# Reading a nanobody interface with a RidA family protein

The target is a RidA family protein with this sequence: MRTIRTDRAPEAIGPYSQAIVAGNLVFTAGQIPLDPATGELVQGDVAAQTERVIENLRAILEAAGSSLTKVVKTTVFLADMNDFAAMNEVYARYFGDHRPARSTVQAARLPRDVRVEIEAVAVLD

The starting nanobody, numbered sequentially along its chain, is: QLQLVESGGGLVQAGGSMRLSCAASRNIIDYIVGWHRQAPGKQRELVAKIGRRKTYYADSVKGRFTISRDNTKNTVYLQMNSLKVEDTAVYYCAAANPESVPEYWGQGTQVTVSS

Folding the sequences together gives this model.
């Protein structure tokens, strides 16, 4: 089992890792739209937040030796399911060709009161 | 609840130095802690942040200010050197955990840099 850490994604603050590699699978921590350099939340709507989240996932997956195109499962947590269309438009730009399995749910509350959080499971080469 | 209390502010001449302290009411090891400032008539801006090992500085203070933390005292410091009149502001300490809510804020300490 291998722990993943990269400066290109938000620092893991607390008792968790950005990702864990177990066998041929990479499991990421759920990503919220923090700027990797400053740790500040991105200003903007759910579309801007979704973009930042997926870029954070990309950085973590690349540090593990994987990529967005090797993601096999995503879980999308929304603060409000009515944001689905705006989230999905951005999501489709990153995953539309590969099309991993996906769950999308509304959460009662998300960390830092963000609009979107996404976690991913990916395969290694 | 986490309470934050800033101290160390006051009046200083341009070119001088000052150290601000942010004392937390409990352990802050799992928090990103930062200093923000708000000058009269301006929006609040981020000055510096410190996580577990990463620091960030706004371009306007880089090279002059240093953020540090002492987890044994639950305290974060902002060392301000080569102070300028434009550094005059109310300085606020803020703490957040990326996995939680809410974000916590101190009440602020005034820093005045005279020419």
């Amino acid at each position: 089992m291998r722990t993943i850490r990269t400066d290109r994604a938000p620092e893991a603050i607390g008792p968790y890792s950005q990702a864990i590699v177990a066998g041929n699978l990479v499991f990421t921590a759920g990503q919220i739209p923090l700027d990797p350099a400053t740790g500040e939340l991105v200003q903007g709507d759910v579309a801007a937040q979704t973009e930042r989240v997926i870029e954070n996932l990309r950085a973590i997956l690349e540090a593990a030796g994987s990529s967005l195109t090797k993601v096999v499962k995503t879980t999308v947590f929304l603060a409000d399911m009515n944001d689905f269309a705006a989230m999905n438009e951005v999501y489709a730009r990153y995953f539309g060709d590969h099309r991993p399995a996906r769950s999308t749910v509304q959460a009662a509350r998300l960390p830092r009161d963000v609009r979107v959080e996404i976690e991913a499971v990916a395969v290694l080469d | 609840q986490l309470q934050l209390v800033e101290s160390g502010g006051g009046l200083v001449q341009a070119g001088g130095s000052m150290r601000l302290s942010c004392a937390a009411s409990r352990n802050i090891i799992d928090y990103i802690v930062g200093w923000h400032r708000q000058a009269p008539g301006k929006q609040r801006e981020l000055v510096a942040k410190i996580g577990r090992r990463k620091t960030y500085y706004a371009d306007s203070v880089k090279g002059r200010f240093t953020i540090s933390r002492d987890n044994t005292k639950n305290t974060v410091y902002l060392q301000m050197n080569s102070l300028k009149v434009e550094d005059t502001a109310v300085y606020y300490c803020a703490a957040a955990n990326p996995e939680s809510v809410p974000e916590y804020w101190g009440q602020g300490t005034q820093v005045t840099v005279s020419s």

All structures and binding effects described here come from computation rather than measurement.

## The CDR loops and the target's Glu11 to Gly14 stretch

The first candidate combines R52E in CDR2 with N97A and P102D in CDR3, and computed binding goes up. Arg52 packs against target Ile13 and hydrogen-bonds to the backbone of target Gly14. Glu52 does neither, and although it keeps a backbone hydrogen bond to target Glu11, it puts a negative charge beside that acid. Position 97 stays at the fringe of the interface and position 102 outside it. Elsewhere, binder Pro98 loses contact with target Leu34, and binder Glu103 loses its salt bridge to target Arg112. These contacts do not explain the gain. The candidate becomes the reference, the best design so far, on which further mutations are made.

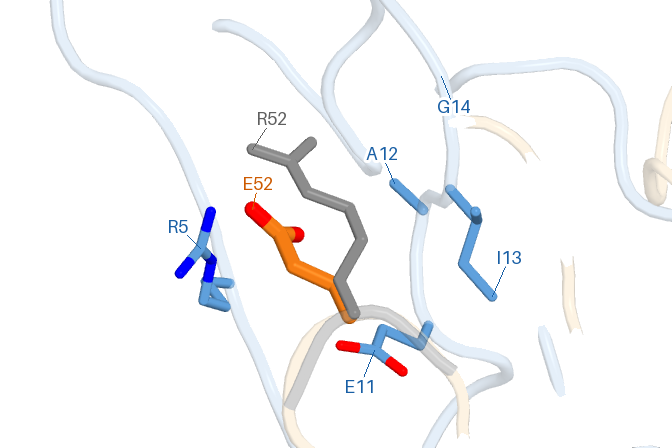
R52E is shown with the old side chain in gray, the new one in orange, and target Arg5, Glu11, Ala12, Ile13 and Gly14 in blue. These views use one predicted model apiece and draw its polar contacts as dashes; the text goes by what most predictions agree on, which may be fewer bonds.

Adding K49Y and G51H in CDR2 and S100W in CDR3 is predicted to weaken binding greatly. In the reference, Lys49 forms a salt bridge with target Glu40, Gly51 lies at the edge of target Glu11 and Ile13, and Ser100 pairs backbone to backbone with target Arg112. The candidate cannot be placed reliably on the target, so its contacts are unknown. Lost charge pairing or crowding by the new rings could be responsible.

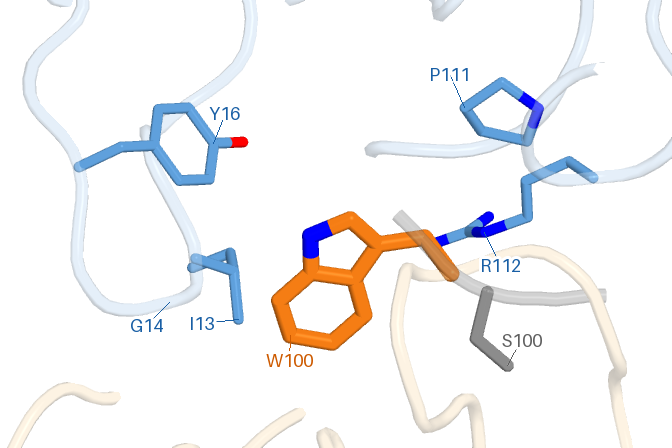
S100W is shown with target Ile13, Gly14, Tyr16, Pro111 and Arg112.

With D30Y in CDR1 and A97L and P98S in CDR3, the next candidate is a far poorer predicted binder. Asp30 rests against target Gly14 in the reference, Ala97 grazes target Arg112, and Pro98 packs against target Ile13. Serine would remove a rigid, nonpolar ring from a hydrophobic partner, but no dependable bound structure emerges, and no single mutation can be blamed.

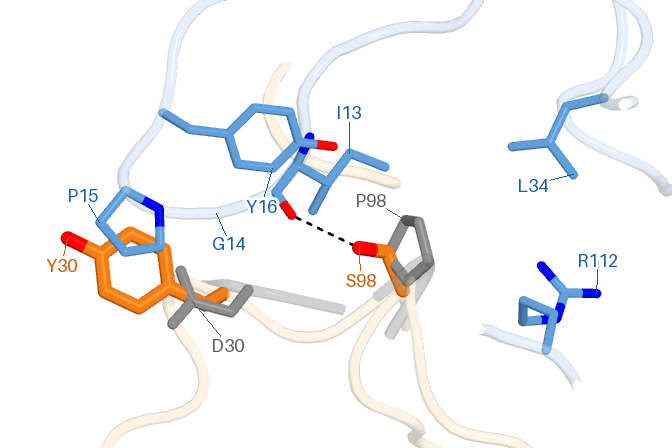
P98S and D30Y appear with target Ile13, Gly14, Pro15, Tyr16, Leu34 and Arg112.

The single CDR1 mutation I32Y has a positive predicted effect. The binder's Ile32 packs only against target Ile13. Tyr32 keeps that contact, reaches target Gly39 and hydrogen-bonds to the backbone of target Glu11. Tyrosine probably suits the site because its ring preserves nonpolar packing while its hydroxyl can meet an exposed backbone group. This candidate becomes the reference.

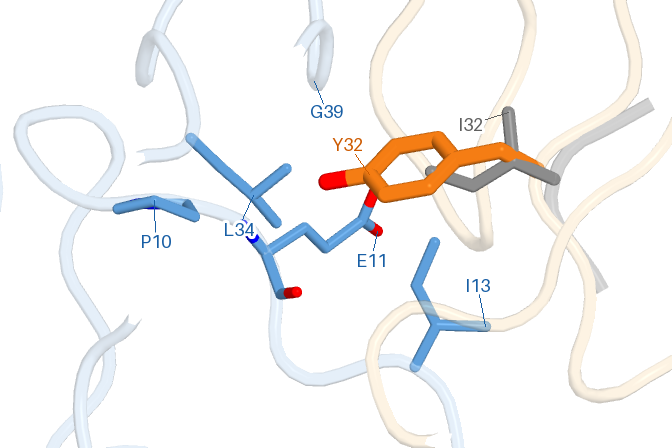
I32Y is shown among target Pro10, Glu11, Ile13, Leu34 and Gly39.

## CDR3 beside target Ile13 and Arg112

Combining E52R in CDR2 with A96Y and P98Q in CDR3 leaves computed binding about level. Arg52 regains its hydrogen bond to the backbone of target Gly14, and Tyr96 packs against target Arg112, which alanine only brushes. Gln98 trades packing on target Ile13 for contact with Leu34 and hydrogen bonds to Tyr16 and the Glu11 backbone. CDR2 gains other contacts too, but binder Tyr32 loses its hold on target Glu11 and Gly39, and framework Leu46 leaves target Glu40. The gains and losses may cancel, and the reference stays.

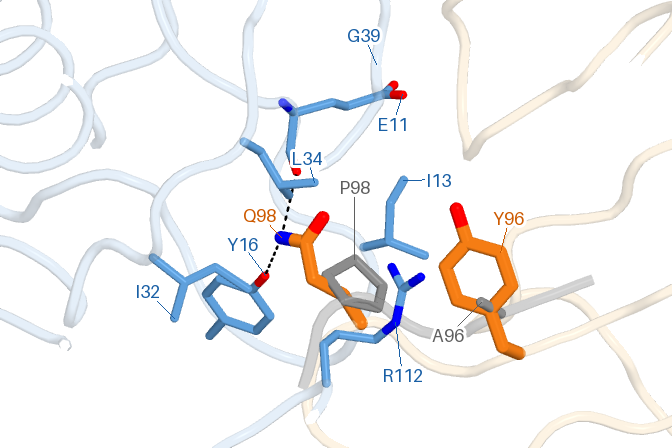
P98Q and A96Y appear with target residues including Glu11, Ile13, Tyr16, Leu34 and Arg112.

A candidate with T55I in CDR2, plus A97N and D102P to restore the starting CDR3, outperforms the reference in silico. Positions 55 and 102 make no lasting target contact before or after, and position 97 still only skims target Arg112. The backbone of binder Lys54 gains a hydrogen bond to target Glu11, while binder Glu103 comes near the like charge of target Glu40. An indirect effect on loop shape is plausible, since isoleucine favors extended backbone and proline limits motion, but the contacts do not settle it. All three mutations carry forward.

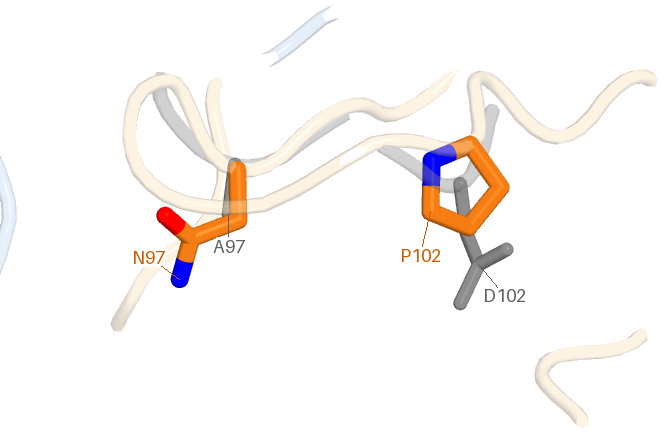
A97N and D102P are shown with no target residue near enough to draw.

Computed binding goes down sharply with D30A in CDR1 and N97D and P98I in CDR3. In the reference, Asp30 lightly touches target Ile13 through Pro15, Asn97 is peripheral, and Pro98 lies against target Ile13. The candidate has no trustworthy pose. Isoleucine is hydrophobic, yet this set fares poorly as the Ser98 set does, so proline's shape may matter. However, both sets also replace Asp30, and the Gln98 candidate shows that proline is not indispensable.

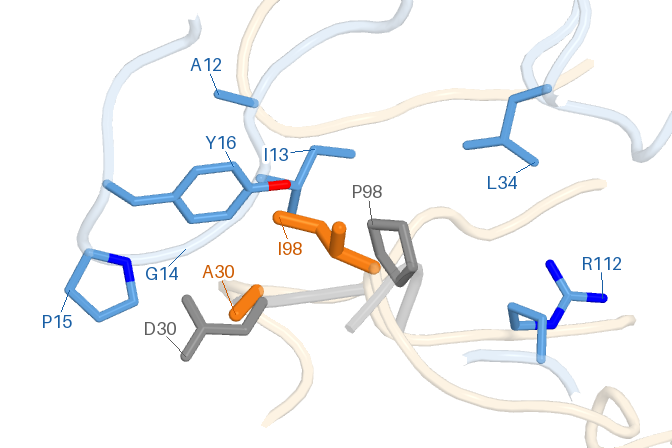
P98I and D30A are laid onto the reference's pose, near target residues including Ile13, Gly14, Pro15, Tyr16 and Leu34.

## CDR1 and CDR2 between target Glu11 and Glu40

Y32R in CDR1, with K49N and Y56W in CDR2, has a roughly neutral predicted effect. Arg32 still packs against target Ile13, but now forms a salt bridge with target Glu11 and hydrogen-bonds to the backbone of target Thr38. Asn49 bonds to that same backbone, giving up lysine's links to target Gly39 and Glu40. Trp56 extends tyrosine's packing from target Thr38 to Ala37. The new contacts may compensate for those lost, and the reference is kept.

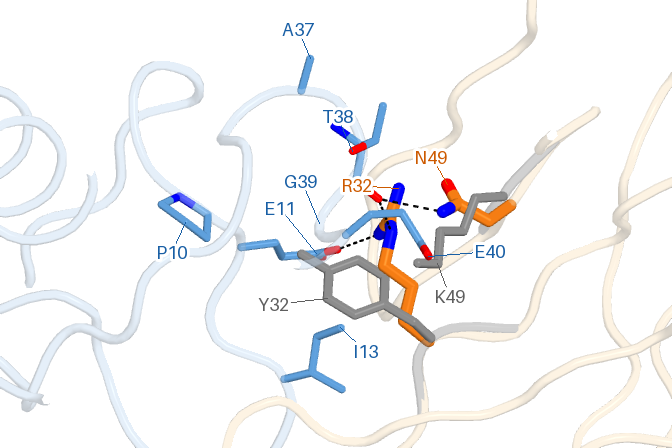
Y32R and K49N are shown with target Pro10, Glu11, Ile13 and Ala37 through Glu40.

The candidate carrying Y32K, K54H and S100H, one mutation in each CDR, underperforms badly in silico. Lys32 packs against target Glu11 and Ile13 but lacks tyrosine's hydrogen bond. Lys54 hydrogen-bonds to the backbones of target Asp7 and Pro36, whereas His54 loses these bonds and rests against target Glu11 and Ala37. His100 no longer pairs with the backbone of target Arg112. The loss of polar anchors is a likely cause, though their separate contributions are unknown.

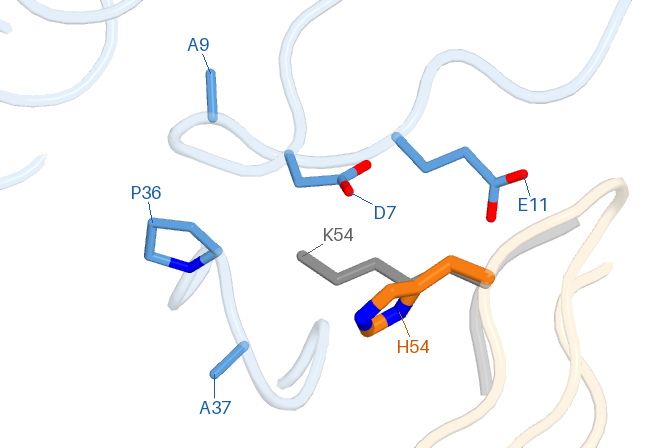
K54H is shown with target Asp7, Ala9, Glu11, Pro36 and Ala37.

## Around target Arg112, Arg5 and Glu40

On its own, S100G in CDR3 is predicted to weaken binding greatly. Ser100 bonds to target Arg112 through its backbone, which glycine could also do, yet the candidate finds no reliable pose. A side chain can matter even when the backbone makes the contact. Serine may help hold the loop's shape, with glycine too flexible and the rings tried earlier perhaps too bulky.

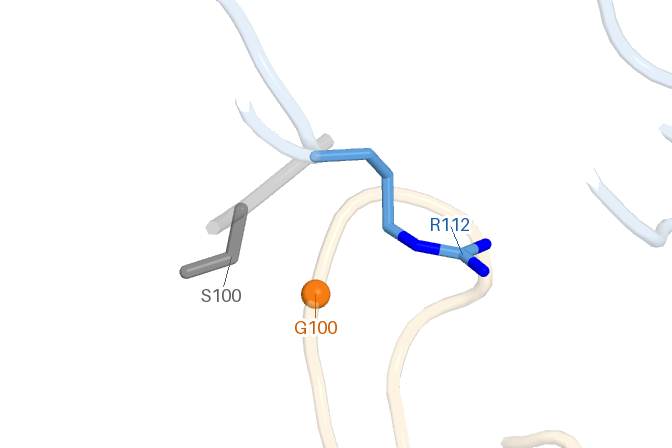
S100G is shown beside target Arg112.

For Y31T in CDR1, R53K in CDR2 and V101E in CDR3, the predicted effect is strongly negative. Position 31 only brushes target Ile13 either way. Lys53 keeps the backbone hydrogen bond to target Glu11 and stays near the positive charge of target Arg5, but loses arginine's packing against it. Flat guanidinium groups can stack despite their like charge, which lysine cannot imitate. Glu101 loses valine's packing on target Arg109, and the hydrogen bonds from binder Ser100 to target Arg112 and binder Lys49 to target Gly39 disappear. Both CDR2 and CDR3 may contribute to the drop.

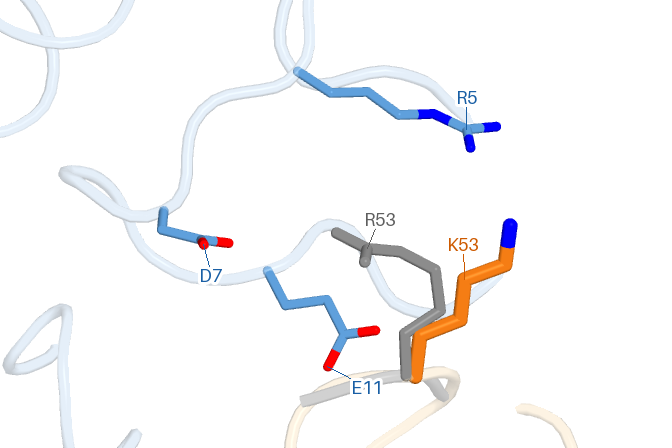
R53K appears with target Arg5, Asp7 and Glu11.

K49W alone, in CDR2, gives a much poorer predicted binder. Lys49 hydrogen-bonds to the backbone of target Gly39 and pairs with the charge of target Glu40. Tryptophan is bulky and uncharged, and its candidate cannot be positioned with confidence. Taken with the Tyr49 and Asn49 candidates, this suggests that the site suits a slim polar side chain better than an aromatic ring.

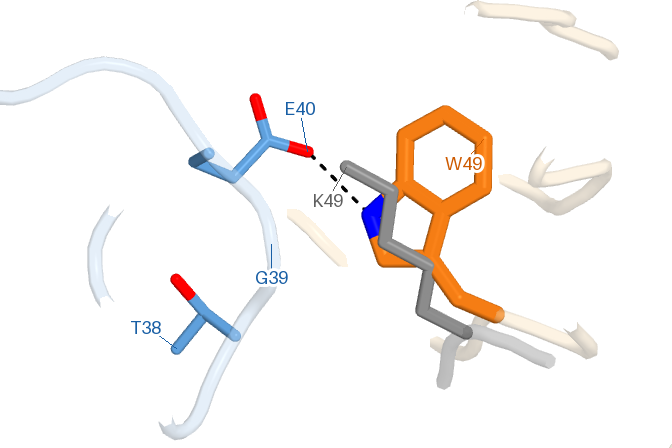
K49W is shown with target Thr38, Gly39 and Glu40.

## Along target Gly14 to Tyr16 and the neighboring loops

With I29E and D30Y in CDR1 and S100G in CDR3, computed binding goes down steeply. Glu29 grazes target Ile13 as isoleucine does, while Tyr30 packs against target Gly14 and Pro15 more fully than aspartate. Gly100 retains the backbone bond to target Arg112 here, and binder Lys49, Asn97 and Pro98 all gain contacts. The richer interface does not explain the result. S100G is a reasonable suspect given its effect alone, and the CDR1 mutations do not rescue it.

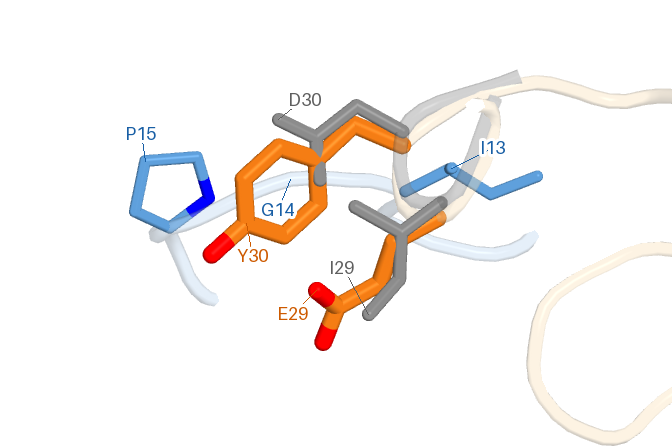
D30Y and I29E appear with target Ile13, Gly14 and Pro15.

The adjacent CDR3 mutations E99D, S100F and V101I underperform the reference by a wide margin in silico. The shorter Asp99 loses glutamate's packing against target Tyr16. Phe100 still makes a backbone hydrogen bond to target Arg112, and Ile101 extends valine's packing from target Arg109 to Arg112 and Asp113. Elsewhere, binder Leu46 and Ala96 lose their packing on target Glu40 and Arg112, respectively, and binder Lys49 switches from the target's Gly39 backbone to that of Thr38. Such scattered changes suggest that the nanobody sits differently.

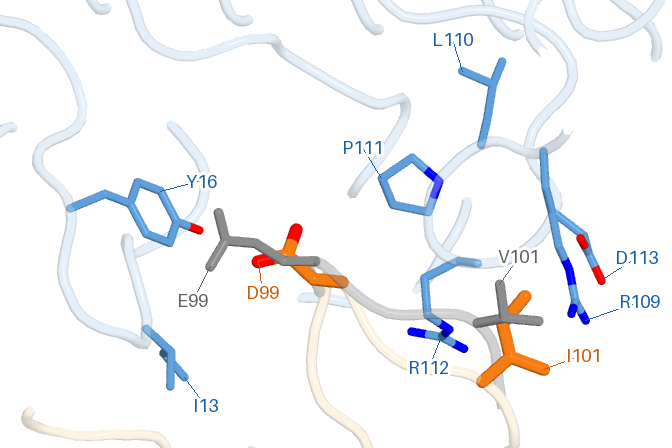
V101I and E99D are shown with target Ile13, Tyr16 and Arg109 through Asp113.

E99W by itself, in CDR3, has a large negative predicted effect. Trp99 packs against target Tyr16, as Glu99 does, but binder Pro98 comes away from target Ile13. Binder Tyr32 also shifts its packing from target Gly39 to Glu11, and binder Lys49 gains a bond to the backbone of target Thr38. The large ring may keep its own contact at its neighbors' expense, and losing the charge may also matter.

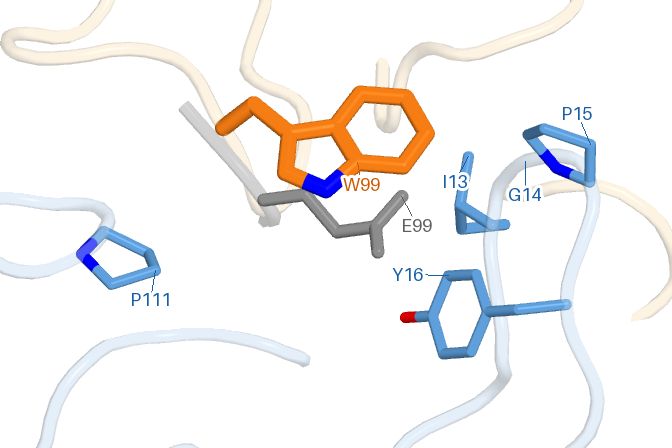
E99W appears with target Ile13, Gly14, Pro15, Tyr16 and Pro111.

Together, Y32Q in CDR1, R53Y in CDR2 and N97K in CDR3 are predicted to weaken binding severely. They remove the Tyr32 ring from target Ile13 and Gly39, replace the arginine that packs against target Arg5, and put a positive charge at a position bordering target Arg112. Any of these could be costly, but without a credible bound structure the explanation remains tentative.

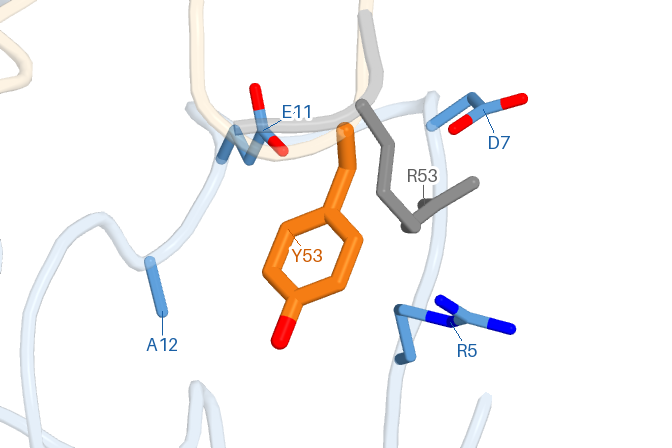
R53Y is laid onto the reference's pose, with target Arg5, Asp7, Glu11 and Ala12.

## The whole interface

The best design is the reference established by T55I, A97N and D102P. It differs from the start by I32Y, R52E and T55I and is a far better predicted binder, although only I32Y is tested alone.

Its sequence is: QLQLVESGGGLVQAGGSMRLSCAASRNIIDYYVGWHRQAPGKQRELVAKIGERKIYYADSVKGRFTISRDNTKNTVYLQMNSLKVEDTAVYYCAAANPESVPEYWGQGTQVTVSS

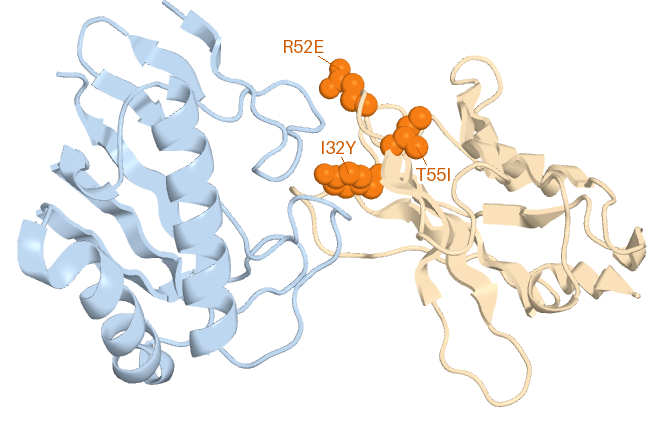
The final complex shows the target in pale blue and the binder in pale orange, with side chains that differ from the start as orange spheres.

The predictions favor a binder that meets this target's exposed loop backbones with hydrogen bonds while covering target Ile13. At binder position 32, they prefer tyrosine to isoleucine, apparently for its combination of packing and polar reach, and arginine is tolerated in one combination. In CDR2, they favor keeping Lys49 against target Gly39 and Glu40, Arg53 against target Arg5, Lys54 reaching the backbones of target Asp7 and Pro36, and an aromatic residue at 56 over target Thr38. Glu52 and Ile55 belong to the favored design, but their individual value is unresolved.

In CDR3, the favored arrangement has Pro98 on target Ile13, Glu99 on target Tyr16, a small Ser100 paired with the backbone of target Arg112, a nonpolar Val101 on target Arg109, and an acidic Glu103 bridging to target Arg112. The predictions argue most directly against tryptophan at binder positions 49 or 99 and glycine at 100. Replacing binder Asp30, Arg53 or Lys54, or placing a ring at 100, is also disfavored, though only on the evidence of combined mutations. Added contacts alone do not reliably raise predicted binding, so each mutation should also be judged by what happens to the contacts around it.